# Side-chain choices in a minibinder for a Sphingobacterium protein

The target is a response regulatory domain-containing protein from Sphingobacterium.

Target sequence: MWNEKKRILVIEDNEILLSTMQFVLLREGYDLLLAKSGKEALALVSDETIDLVITDLALPFANGYEIIDRIRKSSINNEVPVIIISGYRDDNSIVEGFEVGANDYIKKPISPSELISRVRLRIGHA

Starting binder sequence: SSRRGRRLRRILRRRMRRIYRRIRRLLRRLRRLIRRYQRFQAEEDADEEAEEATAEEAEEVAMQLFESTSQMAKYEAMYDEAARQ

Backbone model:
Amino acid sequence: MWNEKKRILVIEDNEILLSTMQFVLLREGYDLLLAKSGKEALALVSDETIDLVITDLALPFANGYEIIDRIRKSSINNEVPVIIISGYRDDNSIVEGFEVGANDYIKKPISPSELISRVRLRIGHA
Amino acid sequence: SSRRGRRLRRILRRRMRRIYRRIRRLLRRLRRLIRRYQRFQAEEDADEEAEEATAEEAEEVAMQLFESTSQMAKYEAMYDEAARQ
């Protein structure tokens, strides 16, 4: 493939967090797809090849667990690495995330360096 | 509740509106800078100095945005406390 950039789907309804994560990851050299809702996310998962998903668990009219489950059942992205970003703090949240197919879990507030480190761990440098 | 509490809440609402407007301006500017940065990244012969200047400005705007959202959170906490008075 002559397009070598890794493509990251970021699912987050908070405009500030979404834009700041977008900038951090763009500066690191990744391509970005953005979704502010579960509906947008699932449409992109169906239509685009994705190298990593970063998703908030608490989204309007959907939750991140449902989105992960739907990703794992998709035809083209069912093995994509998934990082959960959440302010959720209990152990059931972490366990449930991994049970539905997540690969990593990061608590808010997210530092740029932690975000970059977790992304690199899953898909390497851009 | 109290007259003093109502007066304080009115002052805080005015300050929070000002910060909200600043946050919206900063977010719009950050988005414009991100789009400009993306255009530079897509160009085969992009001006590297201009691309870096765009990234530096975006970093400054993002920092100001974090500072403004922190200040908003402080006023929201004071507002909630005044509502209990």
């Amino acid at each position: 493939m002559w397009n070598e950039k890794k493509r990251i789907l970021v699912i987050e309804d908070n405009e500030i967090l979404l834009s700041t994560m977008q900038f951090v990851l763009l500066r690191e050299g990744y391509d970005l797809l953005l979704a502010k809702s579960g509906k947008e996310a699932l449409a992109l998962v169906s239509d685009e090849t994705i190298d990593l998903v970063i998703t908030d668990l608490a989204l309007p009219f959907a939750n991140g667990y449902e989105i992960i489950d739907r990703i794992r059942k998709s035809s083209i992205n069912n093995e994509v690495p998934v990082i959960i970003i959440s302010g959720y703090r209990d152990d059931n949240s972490i366990v449930e995330g991994f049970e539905v197919g997540a690969n990593d879990y990061i608590k808010k507030p997210i530092s740029p360096s932690e975000l970059i480190s977790r992304v690199r761990l899953r898909i390497g440098h851009a | 509740s109290s007259r003093r509490g109502r007066r304080l809440r009115r002052i805080l609402r005015r300050r929070m509106r000002r910060i909200y407007r600043r946050i919206r301006r900063l977010l719009r500017r950050l988005r414009r800078l991100i789009r400009r940065y993306q255009r530079f990244q897509a160009e085969e012969d992009a001006d590297e100095e201009a691309e870096e200047a765009t990234a530096e400005e975006a970093e400054e705007v993002a920092m100001q945005l974090f500072e403004s959202t922190s200040q908003m959170a402080k006023y929201e906490a004071m507002y909630d406390e005044a509502a209990r008075q």

All structures and outcomes here are computed predictions, and none has been measured in an experiment.

## The helices facing target Ile16, Glu15 and Arg27

Is the binder mutation p.Thr69Phe neutral for binding?

Result: No, it is predicted to be detrimental. Binder Thr69, on helix 2, only grazes target Ile16, and with the bulkier phenylalanine the binder cannot be placed reliably. The starting design remains the parent sequence, the best so far and the base for the next variant.

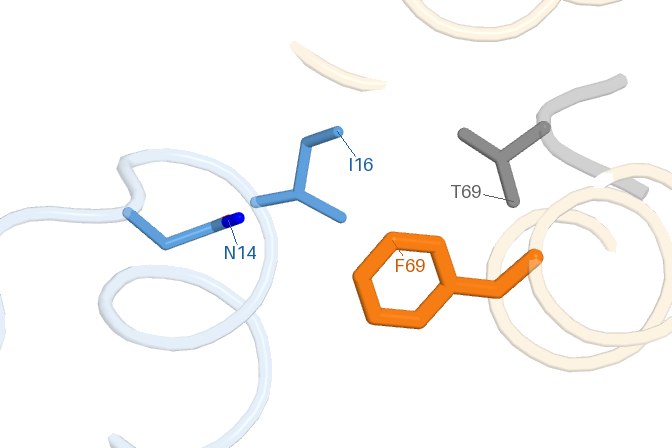
Binder p.Thr69Phe near target Asn14 and Ile16, with the old side chain gray, the new one orange and target residues blue. Only one of the repeated predictions is pictured each time, with dashes for its possible hydrogen bonds; the discussion ignores those that don't recur across predictions.

Would you keep the p.Arg31Leu/p.Glu59Leu variant or drop it?

Result: Drop it; predicted binding suffers badly. Binder Arg31, on helix 1, forms a salt bridge with target Glu15, while binder Glu59, on helix 2, pairs with target Arg27 and rests against target Phe23. Leucine can form neither bridge, and no dependable binding mode emerges.

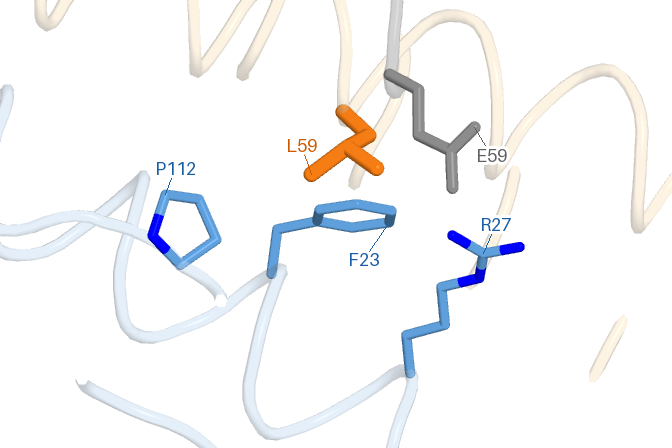
Binder p.Glu59Leu with target Phe23, Arg27 and Pro112.

Does p.Arg31Ala/p.Glu59Gln bind better or worse than the parent sequence?

Result: Far worse, by prediction, and the complex is again uncertain. Glutamine keeps roughly the shape of glutamate, which suggests that the lost charges matter, though neither position is tested alone.

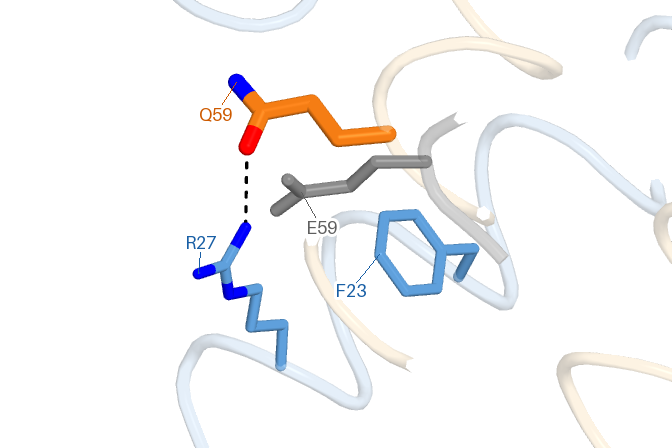
Binder p.Glu59Gln with target Phe23 and Arg27.

## Along the target helix from Glu15 to Arg27

Is p.Leu27His a neutral change?

Result: No, it is predicted to be beneficial. Like leucine, histidine at this helix 1 position lies against target Glu15 and Ile16, but it adds hydrogen bonds to target Ser19 and the Glu15 backbone. These apparently outweigh the loss of binder Arg31's salt bridge. This variant becomes the parent sequence.

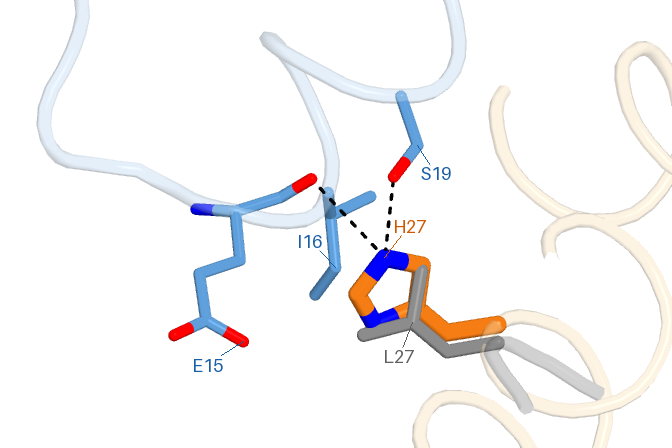
Binder p.Leu27His with target Glu15, Ile16 and Ser19.

Should p.Glu52Gly/p.Ala58Ile be kept or dropped?

Result: Drop it; modelled binding suffers. On helix 2, Glu52's salt bridge to target Arg27 and Ala58's contact with target Phe23 both disappear. The binder shifts, gaining contacts with target Leu17, Met21 and Pro112 while its His27 loses hold of target Glu15.

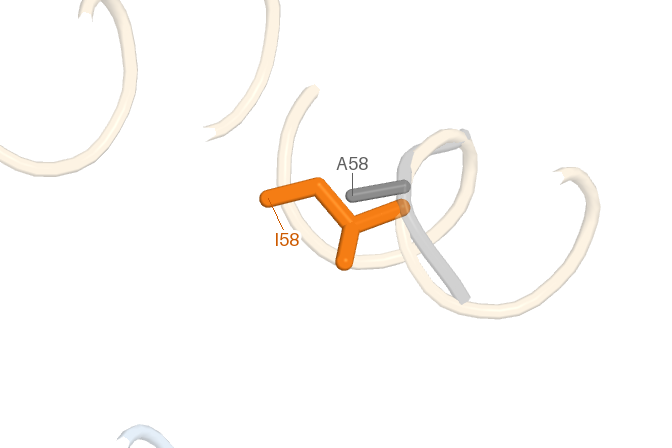
Binder p.Ala58Ile, with the old binder overlaid on the new pose.

Does p.His27Val/p.Ala58Val leave binding better or worse?

Result: Much worse in the prediction, with no trustworthy placement. Valine cannot make histidine's side-chain hydrogen bonds, and at binder position 58 it may crowd target Phe23. Either mutation could be responsible.

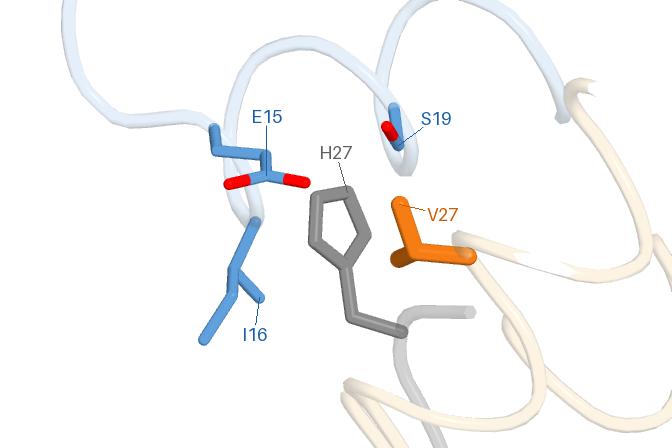
Binder p.His27Val with target Glu15, Ile16 and Ser19.

Is p.Arg31Thr/p.Gln38Leu neutral as far as binding goes?

Result: Yes, it is predicted to be neutral, so the parent sequence stays. On helix 1, Arg31 now only brushes target Ser19, as does threonine. Leucine takes over binder Gln38's contact with target Leu26, a nonpolar side chain that either can lean on.

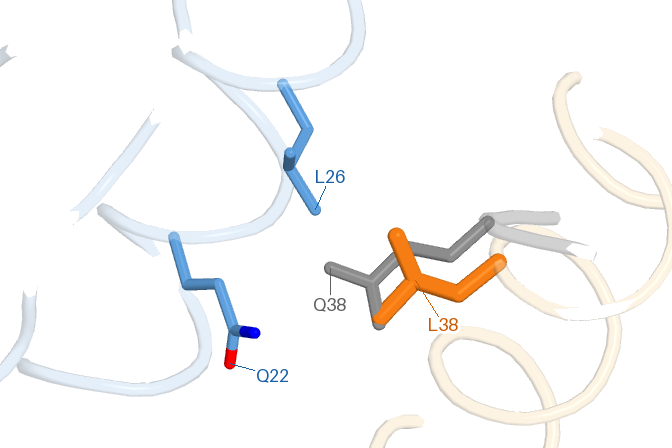
Binder p.Gln38Leu with target Gln22 and Leu26.

Would you keep or drop p.His27Val/p.Glu52Trp?

Result: Drop it; computed binding falls sharply. The mutations remove both the histidine that hydrogen-bonds to target Glu15 and Ser19 and a negative charge facing target Arg27. The resulting complex is too uncertain to describe.

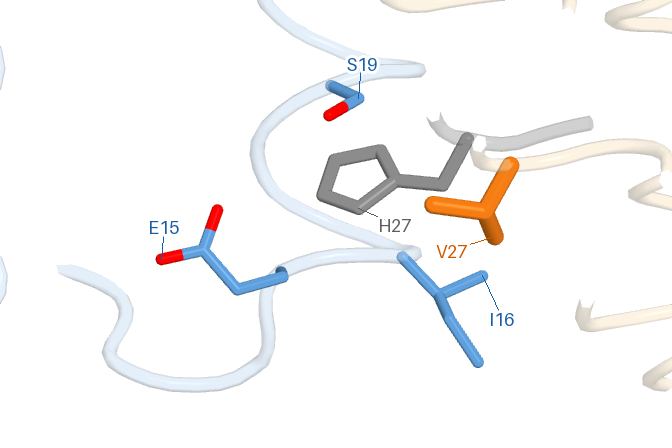
Binder p.His27Val beside target Glu15, Ile16 and Ser19.

Is binding better or worse with p.His27Asp/p.Gln41Ile?

Result: Worse, the model predicts. Binder Asp27 still touches target Ile16 and hydrogen-bonds to target Ser19, but loses target Glu15, whose like charge may repel it. Binder Arg31 regains its salt bridge, apparently without making up the difference. Binder position 41, on helix 1, makes only marginal contact either way.

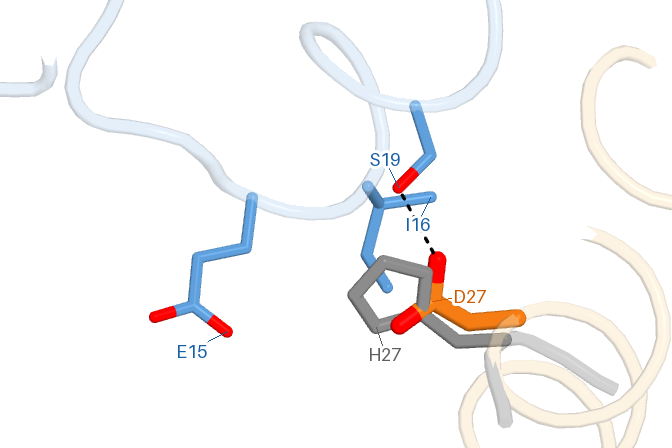
Binder p.His27Asp with target Glu15, Ile16 and Ser19.

Is p.His27Glu/p.Glu52Asp a neutral pair?

Result: No, it is predicted to be strongly detrimental, leaving no credible binding mode. Glutamate would put a negative charge near target Glu15, while the shorter aspartate may struggle to reach target Arg27.

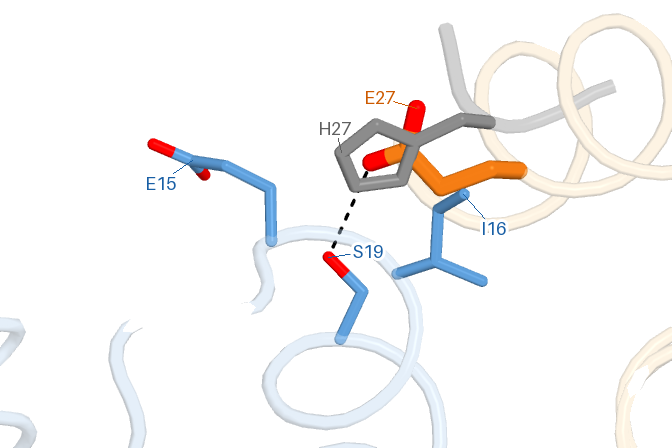
Binder p.His27Glu with target Glu15, Ile16 and Ser19.

## Around target Ile16

Would you keep the p.Thr69Val variant or drop it?

Result: Either way; predicted binding hardly shifts. Valine is about the size of threonine and skims target Ile16 just as lightly, so the hydroxyl seems dispensable. The parent sequence is retained.

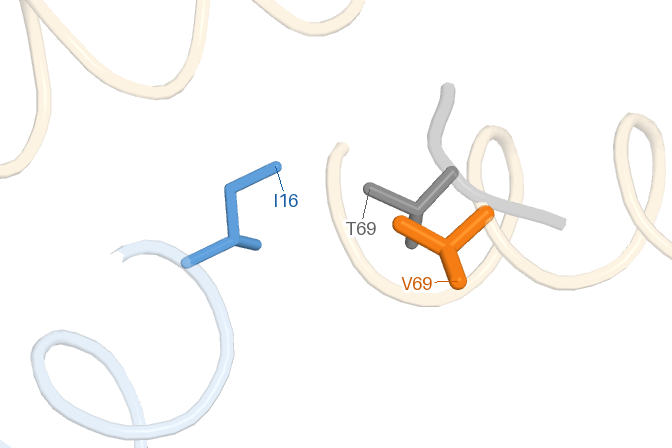
Binder p.Thr69Val with target Ile16.

Does p.Ile23Thr leave binding better or worse?

Result: Neither; modelled binding looks about equal. On helix 1, threonine settles against target Ile16, which isoleucine only grazes in the parent sequence, and binder Leu65 reaches target Thr20. The extra contacts bring no evident gain, and the mutation is not carried forward.

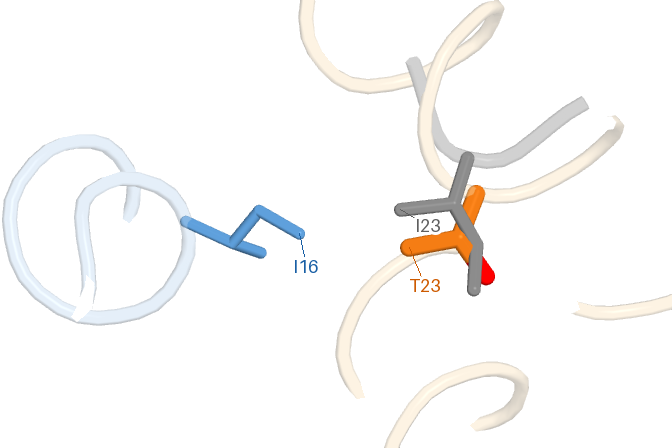
Binder p.Ile23Thr with target Ile16.

## Along binder helix 2

Is p.Phe66Ile/p.Ala77Gln neutral for binding?

Result: No, it is predicted to be highly beneficial. Binder Ile66 keeps phenylalanine's contact with target Thr20 and adds target Pro112, which binder Met63 now also meets. Binder Gln77 reaches target Tyr88, where alanine has no steady partner. Binder Leu30 loses target Thr20, but wider coverage of the target's loops plausibly outweighs that. Neither mutation is isolated, and both enter the parent sequence.

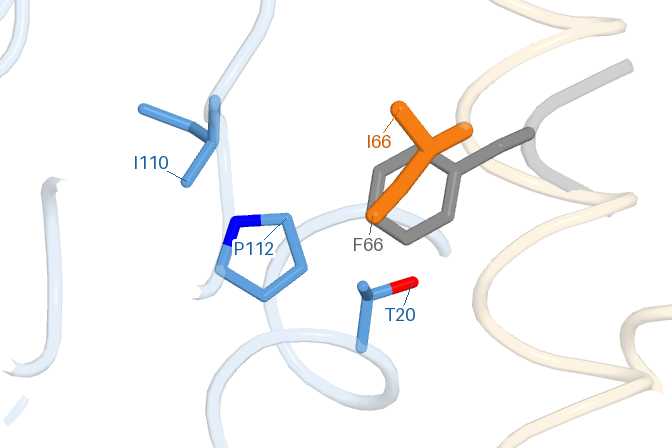
Binder p.Phe66Ile with target Thr20, Ile110 and Pro112.

Would you keep or drop p.Glu56Pro?

Result: Drop it; expected binding suffers greatly. Both residues scarcely touch target Arg27, yet binder Glu52 loses its salt bridge to that arginine. Proline lacks the backbone hydrogen that would bond to residue 52, one turn earlier, so it probably disturbs the helix.

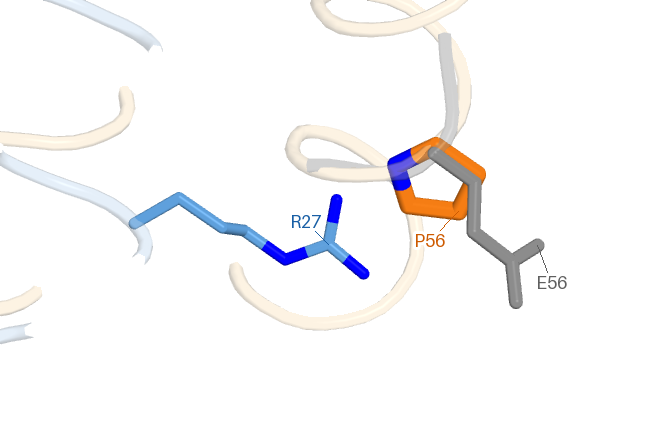
Binder p.Glu56Pro with target Arg27.

Does p.Glu56Arg/p.Thr69Ser bind better or worse than the parent sequence?

Result: Neither; predicted binding is about equal, and the parent sequence stands. Binder Arg56 has no stable target contact, and serine, like threonine, brushes target Ile16. Tolerance of this charge reversal suggests that proline's cost comes from the backbone.

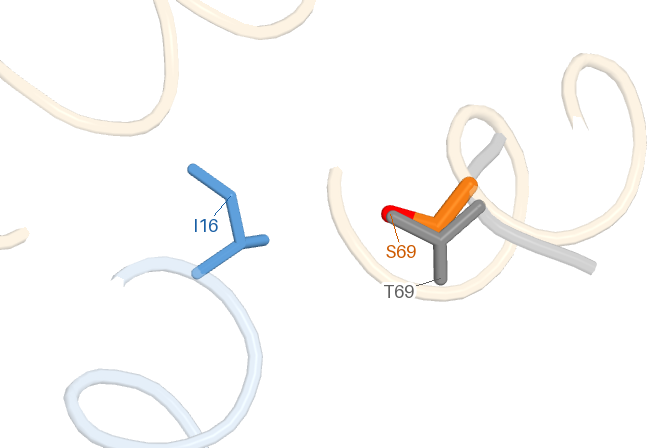
Binder p.Thr69Ser with target Ile16.

## Where both helices meet target Ile16

Is p.Ile23Met/p.Thr69Phe a neutral change?

Result: No, it is predicted to be beneficial, and it becomes the parent sequence. Methionine preserves isoleucine's contact with target Ile16, while phenylalanine turns threonine's glancing touch into hydrophobic packing against target Ile16 and Leu17. Among other shifts, binder Asp80 gains a salt bridge to target Arg89. Since p.Thr69Phe alone is unfavorable in the starting design, its effect probably depends on Met23 or the mutations adopted in between.

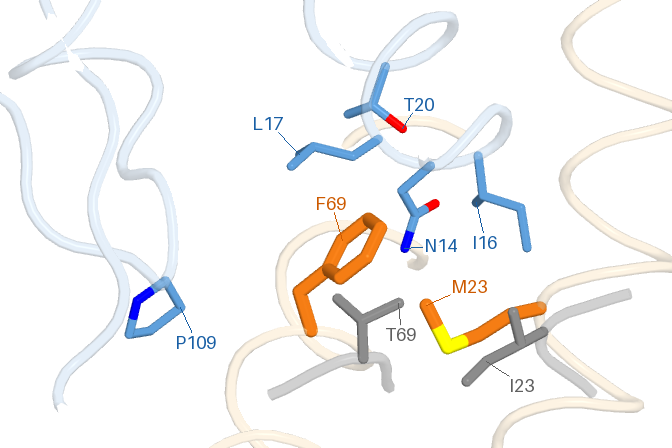
Binder p.Ile23Met/p.Thr69Phe with target Asn14, Ile16, Leu17, Thr20 and Pro109.

Should p.Met23Leu/p.His27Met be kept or dropped?

Result: Drop it; predicted binding is far weaker. Binder Leu23 still meets target Ile16, and binder Met27 lies against target Glu15, Ile16 and Ser19, but histidine's hydrogen bonds are gone. Binder Leu30 and Glu59 also lose target Phe23. The missing hydrogen bonds are a likely cause, though the leucine may contribute.

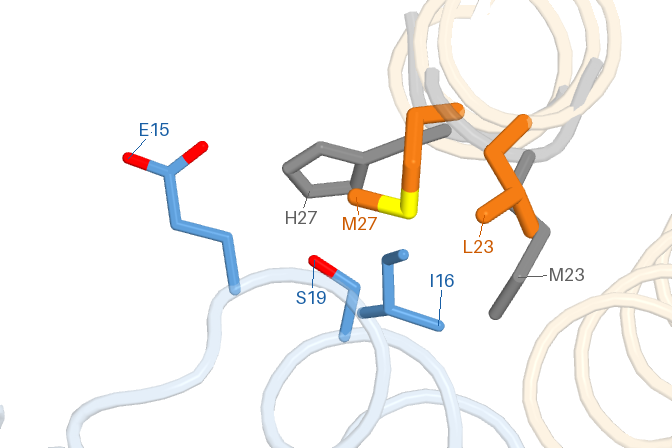
Binder p.Met23Leu/p.His27Met with target Glu15, Ile16 and Ser19.

## The whole interface

The best design carries p.Ile23Met/p.Leu27His/p.Phe66Ile/p.Thr69Phe/p.Ala77Gln. It is predicted to bind far better than the starting design, with a confidently modelled interface.

Its sequence: SSRRGRRLRRILRRRMRRIYRRMRRLHRRLRRLIRRYQRFQAEEDADEEAEEATAEEAEEVAMQLIESFSQMAKYEQMYDEAARQ

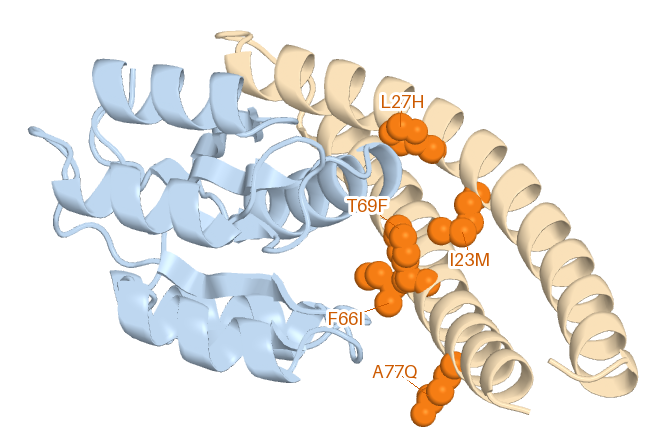
The final complex, with the target pale blue, the binder pale orange and side chains that differ from the start as orange spheres.

The predictions favor histidine at binder position 27, where it combines packing with hydrogen bonds to target Ser19 and the Glu15 backbone. They also favor glutamates at binder positions 52 and 59 to pair with target Arg27, and a small alanine at 58 against target Phe23. Binder Leu30, Ile34 and Tyr37 supply further nonpolar contact with that ring.

Toward the target's loops, the preferred binder combination is Ile66 with Gln77, reaching target Pro112 and Tyr88. In that setting, hydrophobic Met23 and Phe69 together suit the patch at target Ile16 and Leu17. Binder positions 31, 38 and 56 show some tolerance once His27 is present.

The models argue against proline at binder position 56, acidic or purely nonpolar replacements for His27, bulkier residues at 58, and replacing the glutamates that face target Arg27. Apart from the proline, these warnings come from paired mutations, so each position's individual share remains uncertain.